Scientist: The target is para-aminobenzoate synthase from Cytophagales: MLLLLDNFDSFTYNLVDYFGRLGVEVKVVRNDVPLQELQKLPVEAVVLSPGPGAPRGAGSLMEVIFHYHERVPMLGICLGHQALGEFFGAKLEKGLRPMHGKISEIICQADPIFEGLPATMPVVRYHSLVLRHVPESMIPLAHTQEGELMAFRHRELPLYALQFHPEAALTTYGLHMLQNWLRIANFTG

The starting nanobody, numbered sequentially along its chain, is: QVQLQESGGGLVQAGGSLRLSCAVSGSTLSFNVGDWYRQAPGKQRELVASLYSGGLTYYADSVKGRFTITRDNAKNTVYLQMNSLKPEDTAVYYCHALRRVPGGFGRREDYWGQGTQVTVSS

Backbone model:
Amino acid sequence: MLLLLDNFDSFTYNLVDYFGRLGVEVKVVRNDVPLQELQKLPVEAVVLSPGPGAPRGAGSLMEVIFHYHERVPMLGICLGHQALGEFFGAKLEKGLRPMHGKISEIICQADPIFEGLPATMPVVRYHSLVLRHVPESMIPLAHTQEGELMAFRHRELPLYALQFHPEAALTTYGLHMLQNWLRIANFTG
Amino acid sequence: QVQLQESGGGLVQAGGSLRLSCAVSGSTLSFNVGDWYRQAPGKQRELVASLYSGGLTYYADSVKGRFTITRDNAKNTVYLQMNSLKPEDTAVYYCHALRRVPGGFGRREDYWGQGTQVTVSS
């Protein structure tokens, strides 16, 4: 089962649609469900949705990360990127400017999540906060030209995170990134 | 073959203590997570306590403050110290270990013990 933790995101069903196009059915659970109810489900991977506000105010989000971070592959998107980064000790700070559906170019490191994709690509951003002071346990994967972190993975754990929105239509290679992540997670649905 | 063997279960009066042991044999494996689960008759199996490779611990609300999970690396054994036991703690207790496969990013191995009965009388 692929669990999608919904942080009350307006675009959650774009992610559901994208995974559906990749042949993967997702179980959507809102972040107001107690962790004990999630522990009853046969979870094999977790996706952390975008959402409003900061990670520590997003219901069960940080508890879900605590429970699953050594158990299953995880993908954090926008708010989920921030939450995973904070969990491992990065600091969440104001970015250079707020982004409200803006397109940025990102510069990507070589990594399986970007396999078959160009080294620079356009992405859609909806955030005012970014991660800084990245610890050694996090490997940066992409930045804007201004140096803001846009993606990372964990050095040892099966955890990936994207600050941008792969589910947005103008994130041209977003579906491909999700396909690459499913292959990395060895998830066949 | 990796095997998990629980011991230390039995009958105890309410308010008493037990220490469960989970001995790991068959390999010198480093586990990402060690867990204790329990299952009462007619109920779903529930997670009781977890020990992560970095030393972080988790406890279910029903046992927090009463149970302690620990590990002895020299003996390759995970323990559950259960204090202030209540009749509702009566269950079969299962040891579980999770290891991610080296070089296999999303692959994992799960190992389960056969369980040990804990009965708490009033």

Colleague: All the structures and effects on binding here are computed predictions, not measurements.

Scientist: The first round is Asn32→His in the nanobody's CDR1, where the asparagine only grazes target Glu70. What happens?

Colleague: The mutation is expected to hurt, so the parent sequence stays. Histidine grazes target Glu70 just as asparagine does, and the contacts don't explain the loss.

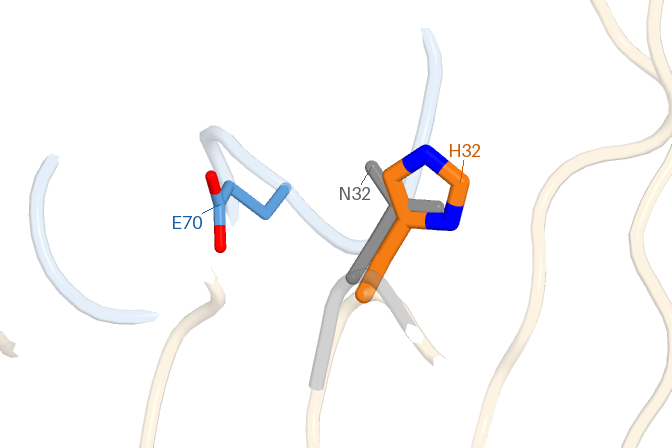
Asn32→His beside target Glu70, with the old side chain gray, the new one orange and target residues blue. The close-ups each come from a single predicted structure, whose polar contacts are dashed; the text goes by what most predictions agree on, which may be fewer bonds.

Scientist: What about Asp35→Asn, Leu56→Phe, Thr57→Ile and Arg108→Ser together? Asp35 forms a salt bridge with target Arg71, and Arg108 hydrogen-bonds to that arginine's backbone. Leu56 rests against target Phe66, which Thr57 brushes.

Colleague: They are predicted to destabilize the complex severely, and no reliable binding pose emerges. Neutralizing Asp35 and shortening Arg108 may loosen the hold on target Arg71, though no single mutation can be blamed.

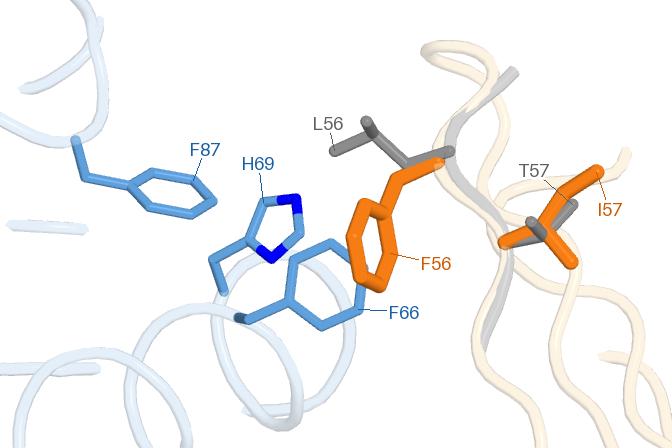
Leu56→Phe and Thr57→Ile overlaid on the parent's pose, with target Phe66, His69 and Phe87.

Scientist: Next is Phe105→Arg in CDR3. The ring lies against target Leu157, Pro158, Tyr160 and Ile184.

Colleague: By the score it is a tie, and the parent sequence stays. Arginine only skims target Pro158, Arg183 and Ile184, while the binder's Asn32 gains a hydrogen bond to target Glu70. Either that compensates, or the ring contributes less than its contacts suggest.

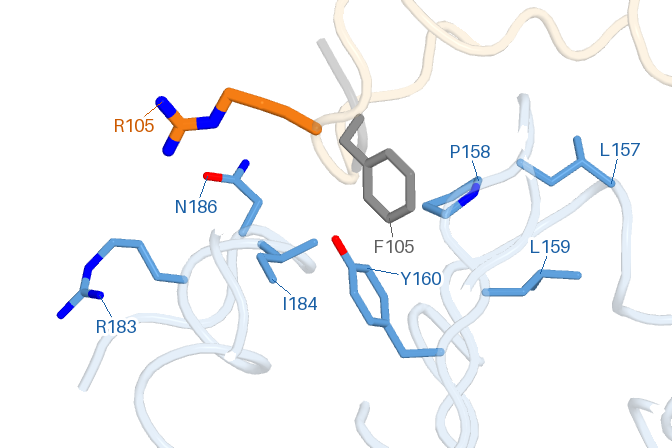
Phe105→Arg near target Leu157, Pro158, Tyr160, Arg183 and Ile184.

Scientist: And Arg107→Lys, where the CDR3 arginine makes glancing contact with target Asn186?

Colleague: No real change is predicted, so it isn't adopted. Lysine keeps both the positive charge and the faint contact, probably leaving the interface much as it was.

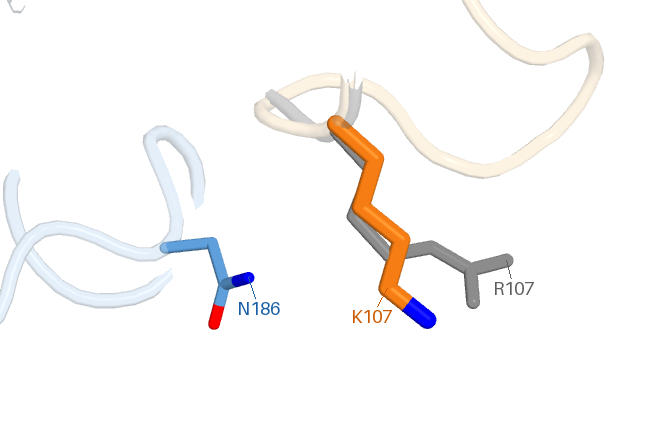
Arg107→Lys beside target Asn186.

Scientist: How does Gly103→Pro fare? That CDR3 glycine has no consistent contact with the target.

Colleague: It is predicted to stabilize the complex and joins the parent sequence. Proline just reaches target Glu156, and the binder's Arg100 now leans on target Pro73. Proline restricts the backbone where glycine leaves it flexible, so it may hold the loop in a useful shape.

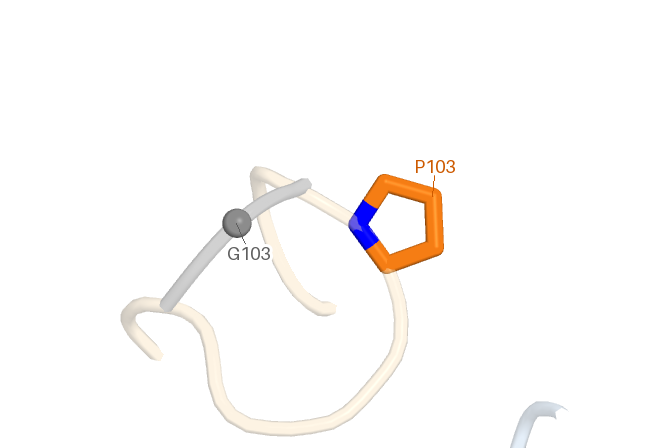
Gly103→Pro, with the old binder overlaid on the new pose and no target residue near enough to draw.

Scientist: Take Asn32→Phe, Ser53→Gly, Tyr58→Arg and Leu98→Phe. Asn32 brushes target Glu70 and Leu157. In CDR2, Ser53 hydrogen-bonds to target Glu70 through backbone and side chain, and Tyr58 to target Gln39. Leu98 presses against target Arg71.

Colleague: This variant is far inferior by the score, and its placement is uncertain. Glycine removes a hydroxyl suited to the target's glutamate, and the new rings could crowd the same area, but these effects can't be separated.

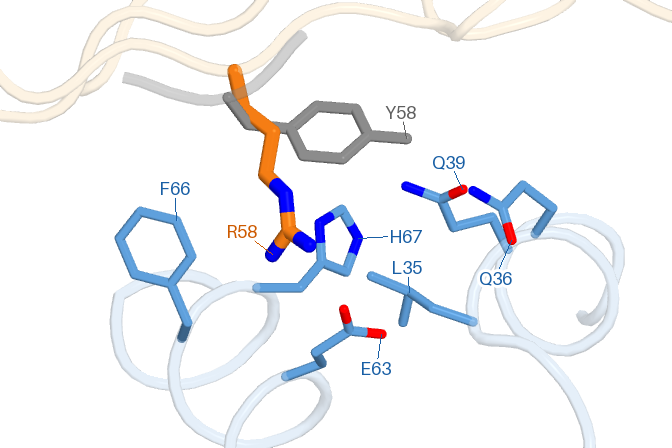
Tyr58→Arg near target Gln39, Phe66 and His67.

Scientist: Another round combines Asp35→Ser, Ser53→Asp, Gly54→Ser and Tyr58→Leu. Asp35 pairs with target Arg71, Ser53 bonds to target Glu70, Gly54 sits at that glutamate's edge, and Tyr58 bonds to target Gln39.

Colleague: The set is expected to hurt badly, with no dependable pose. A plausible reading is electrostatic: it removes a negative charge beside the target's arginine and adds one beside its glutamate. Leucine also lacks tyrosine's hydrogen-bonding group.

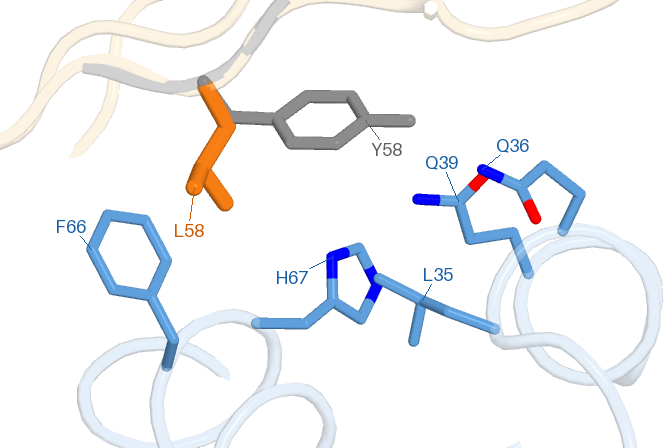
Tyr58→Leu overlaid on the parent's pose, near target Gln39, Phe66 and His67.

Scientist: Now Ser50→Gly, Tyr52→Phe, Leu98→Gly and Arg100→Glu. Ser50 and Tyr52 hydrogen-bond to target Arg71, which Leu98 flanks. Tyr52 also bonds to the backbone of target Phe66 and His67, nestling against them, His69 and Glu70. Arg100 bonds to target Arg71's backbone and contacts target Pro73 and Pro158.

Colleague: Strong destabilization is predicted, and the nanobody finds no clear position. Every mutation alters a partner of target Arg71, so the combined loss of hydroxyls and packing there is a likely cause.

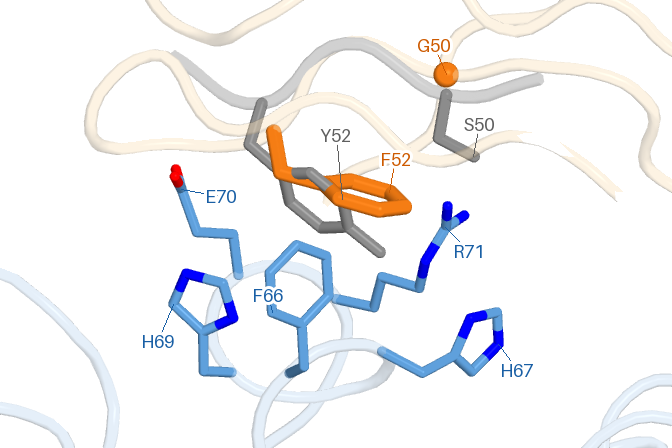
Tyr52→Phe and Ser50→Gly overlaid on the parent's pose, with target Phe66, His67, Glu70 and Arg71.

Scientist: What of Val33→Leu, Ser53→Gln, Thr57→Ser and Tyr58→Lys? Val33 fits against target Glu70 and Arg71. Ser53 bonds to target Glu70, Thr57 grazes target Phe66, and Tyr58 bonds to target Gln39.

Colleague: The score puts this far below the parent sequence, without a trustworthy pose. Leucine and glutamine may be too long for the space around target Glu70, though replacing Tyr58 could matter as much.

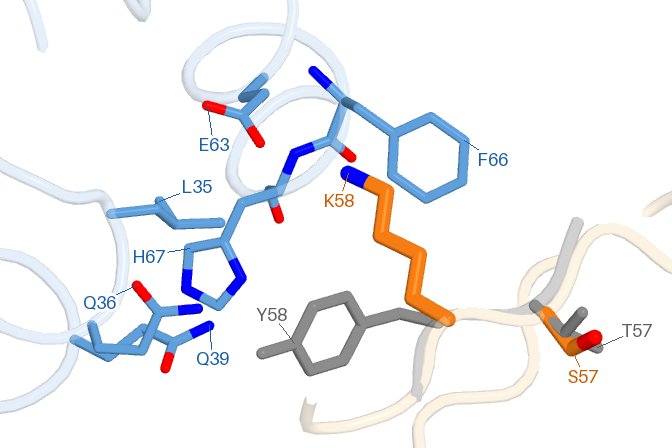
Tyr58→Lys and Thr57→Ser overlaid on the parent's pose, near target Gln39, Phe66 and His67.

Scientist: Then come Asn32→Asp, Tyr52→Phe, Leu56→Thr and Phe105→Pro. Asn32 skims target Glu70 and Leu157, Tyr52 bonds to target Phe66, His67 and Arg71, and Leu56 contacts target Phe66. Phe105 lies on target Pro158, Tyr160 and Ile184, its backbone bonding to target Asn186.

Colleague: They are expected to hurt greatly, and the docking is unresolved. Tyr52 again loses its hydroxyl, but aspartate might also repel target Glu70, and proline cannot donate a backbone hydrogen bond.

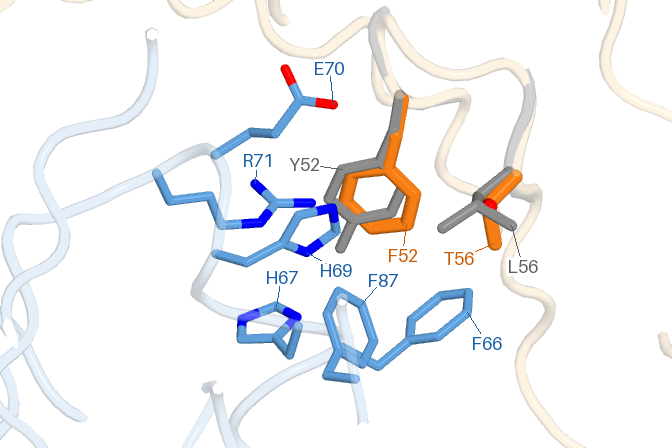
Tyr52→Phe and Leu56→Thr overlaid on the parent's pose, with target Phe66, His67 and Arg71.

Scientist: Consider Ser50→Gly, Ser53→Arg, Leu56→Asn and Phe105→Ile. The serines bond to target Arg71 and Glu70 respectively. Leu56 meets target Phe66, and Phe105 covers the patch around target Pro158 and Ile184.

Colleague: The prediction is a much less stable complex with no settled arrangement. Arginine might seem a natural partner for the target's glutamate, but it needs far more room than serine. Losing both serine hydroxyls is another candidate cause.

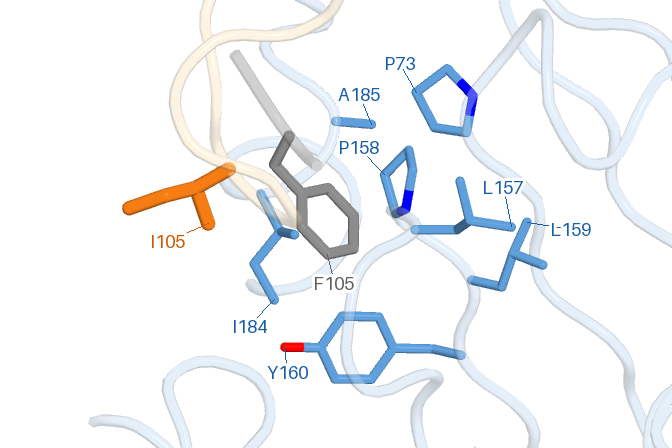
Phe105→Ile near target Leu157, Pro158, Tyr160 and Ile184.

Scientist: How about Gly34→Met, Arg100→Phe, Phe105→Arg and Arg107→Glu? Gly34 and Arg107 have no persistent target contact. Arg100 bonds to target Arg71's backbone and touches target Pro73 and Pro158, while Phe105 lies on target Pro158, Tyr160 and Ile184 and bonds to target Asn186.

Colleague: The combination is expected to help, and all four enter the parent sequence. Phe100 packs against target Glu70, Arg71, Val72, Leu157 and Pro158. Arg105 contacts target Ile184, Glu107 meets target Asn186, and Met34 stays off the interface. The binder also gains hydrogen bonds from Asn32 to target Glu70 and between the backbones of Gly106 and target Ile184. An aromatic ring on that partly hydrophobic surface is an attractive explanation, but no variant isolates it.

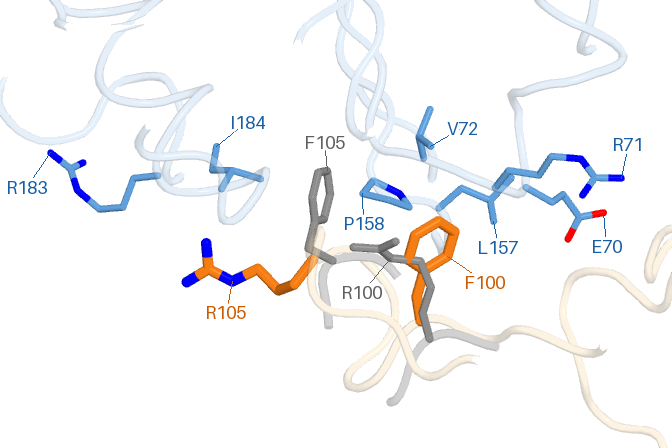
Arg100→Phe and Phe105→Arg with target Glu70, Arg71, Val72, Leu157, Pro158 and Ile184.

Scientist: What does Leu56→Glu do alone? The CDR2 leucine rests on target Phe66.

Colleague: Predicted stability is about level, so leucine stays. Glutamate still lies against that ring, perhaps through its methylene groups, although the binder's Tyr52 loses its bond to target Phe66's backbone. The position apparently doesn't require a hydrophobic residue.

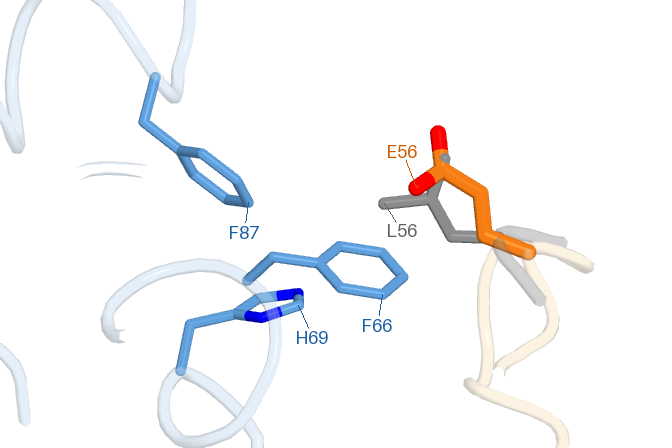
Leu56→Glu near target Phe66, His69 and Phe87.

Scientist: And Pro102→Arg, at a CDR3 position with no regular target contact?

Colleague: It is superior by the score and is carried forward. Arg102 makes no lasting contact either, but the binder's Arg105 now reaches target Pro112. The benefit may come indirectly through loop shape, though the contacts leave that open.

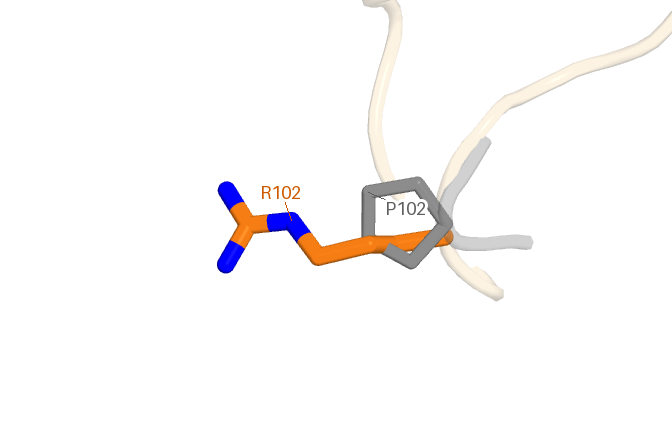
Pro102→Arg, with no target residue close enough to draw.

Scientist: Next are Val33→Gln, Ser50→Glu, Ser53→His and Leu98→Trp. Val33 touches target Glu70 and Arg71, Ser53 bonds to the former, and Ser50 and Leu98 engage the latter.

Colleague: These are predicted to destabilize the complex heavily, leaving no credible pose. Each replacement is larger than the original, so crowding may outweigh any attraction between the new glutamate and target Arg71.

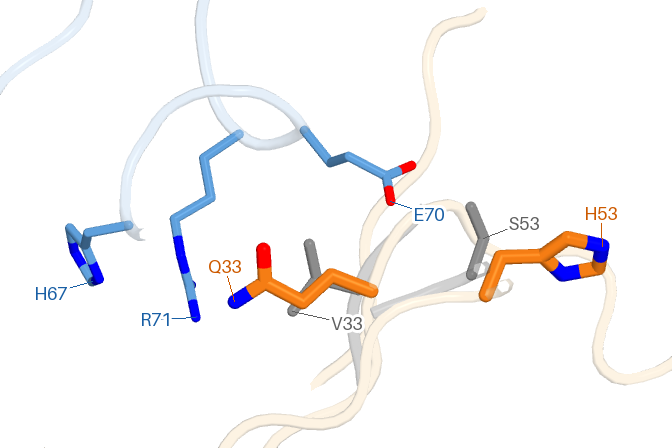
Ser53→His and Val33→Gln overlaid on the parent's pose, with target His67, Glu70 and Arg71.

Scientist: What about Arg105→Ile? The arginine lies against target Pro112 and Ile184.

Colleague: It is expected neither to help nor to hurt, and arginine remains. Isoleucine lightly touches target Pro158 and Ile184, while the binder's framework Gln44 picks up contact with target Lys40. Together with the earlier Phe105→Arg tie, this suggests a tolerant position.

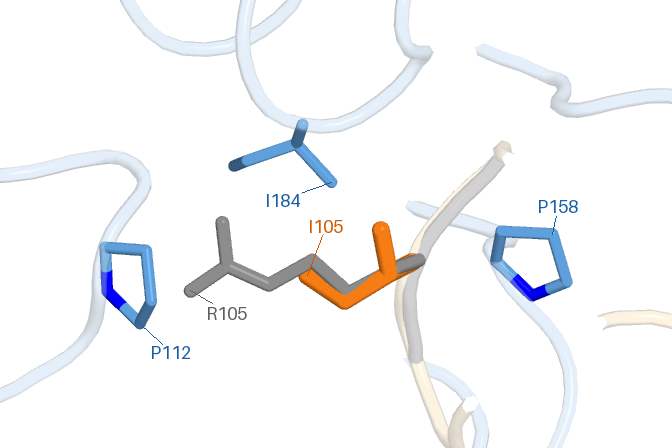
Arg105→Ile near target Pro112, Pro158 and Ile184.

Scientist: Take Tyr52→Trp, Leu56→Trp, Tyr58→Phe and Arg105→Ala. Tyr52 bonds to target Arg71 and the backbone of target Phe66 and His67, and Tyr58 to target Gln39. Leu56 contacts target Phe66, and Arg105 target Pro112 and Ile184.

Colleague: The result is greatly inferior by the score, though a pose persists. Trp52 lies on target Phe66, His67 and Glu70, Trp56 on target Phe66, His69 and Phe87, and Phe58 on target Gln39. Ala105 grazes target Pro158 and Ile184. The hydrogen bonds of both tyrosines are gone, which suggests that extra aromatic bulk is a poor substitute, though the mutations share the blame.

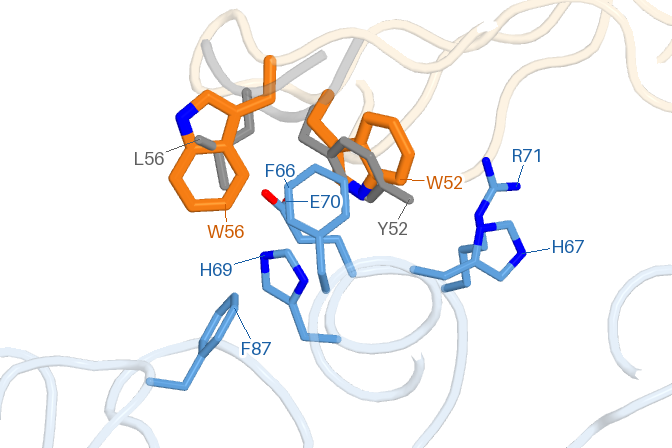
Tyr52→Trp and Leu56→Trp with target Phe66, His67, His69, Glu70, Arg71 and Phe87.

Scientist: And Ser50→Arg, Phe100→Leu, Pro103→Arg and Gly106→Thr? Ser50 bonds to target Arg71, and Phe100 spans target Glu70 to Val72, plus Leu157 and Pro158. Pro103 brushes target Glu156, and Gly106 pairs its backbone with that of target Ile184.

Colleague: A large loss of stability is predicted, with no well-defined pose. The arginine at position 50 could repel target Arg71, while the other mutations may shrink the packing surface and reshape CDR3.

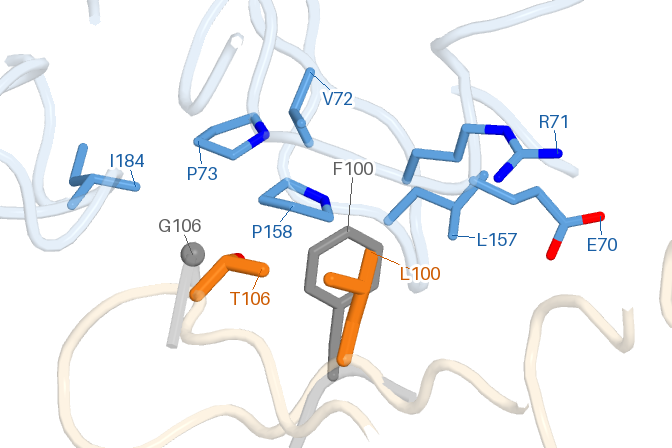
Phe100→Leu and Gly106→Thr overlaid on the parent's pose, with target Arg71, Val72, Leu157, Pro158 and Ile184.

Scientist: Which design comes out best overall?

Colleague: The one carrying Gly34→Met, Arg100→Phe, Pro102→Arg, Gly103→Pro, Phe105→Arg and Arg107→Glu. It is far superior to the start by the score, and its interface is predicted with confidence: QVQLQESGGGLVQAGGSLRLSCAVSGSTLSFNVMDWYRQAPGKQRELVASLYSGGLTYYADSVKGRFTITRDNAKNTVYLQMNSLKPEDTAVYYCHALRFVRPGRGEREDYWGQGTQVTVSS

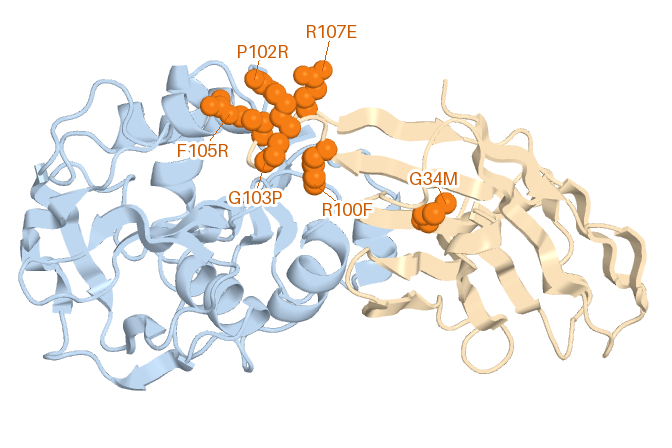
The final complex, with the target pale blue, the binder pale orange and side chains that differ from the start as orange spheres.

Scientist: So what does this target want from a binder?

Colleague: The predictions favor a close fit around the target's Glu70 and Arg71 loop. The binder meets that arginine with a negative charge at Asp35, hydroxyls at Ser50 and Tyr52, compact hydrophobic side chains at Val33 and Leu98, and a hydrogen bond to its backbone from Arg108. Small polar residues, Asn32 and Ser53, suit the glutamate. Tyr52 and Tyr58 also supply hydrogen bonds to the target's helices, at Phe66, His67 and Gln39.

The favored changes lie mostly in CDR3, with an aromatic ring at 100 reaching target Val72, Leu157 and Pro158, arginine at 102 and proline at 103. The binder's Gly104 and Gly106 pair their backbones with target Glu156 and Ile184. Binder positions 56, 105 and 107 appear more forgiving.

The predictions argue against histidine at 32, and against removing the hydroxyls, enlarging the small residues or placing like charges around target Glu70 and Arg71. Apart from the histidine, those warnings come from combined mutations, so they apply more firmly to the cluster than to any one position.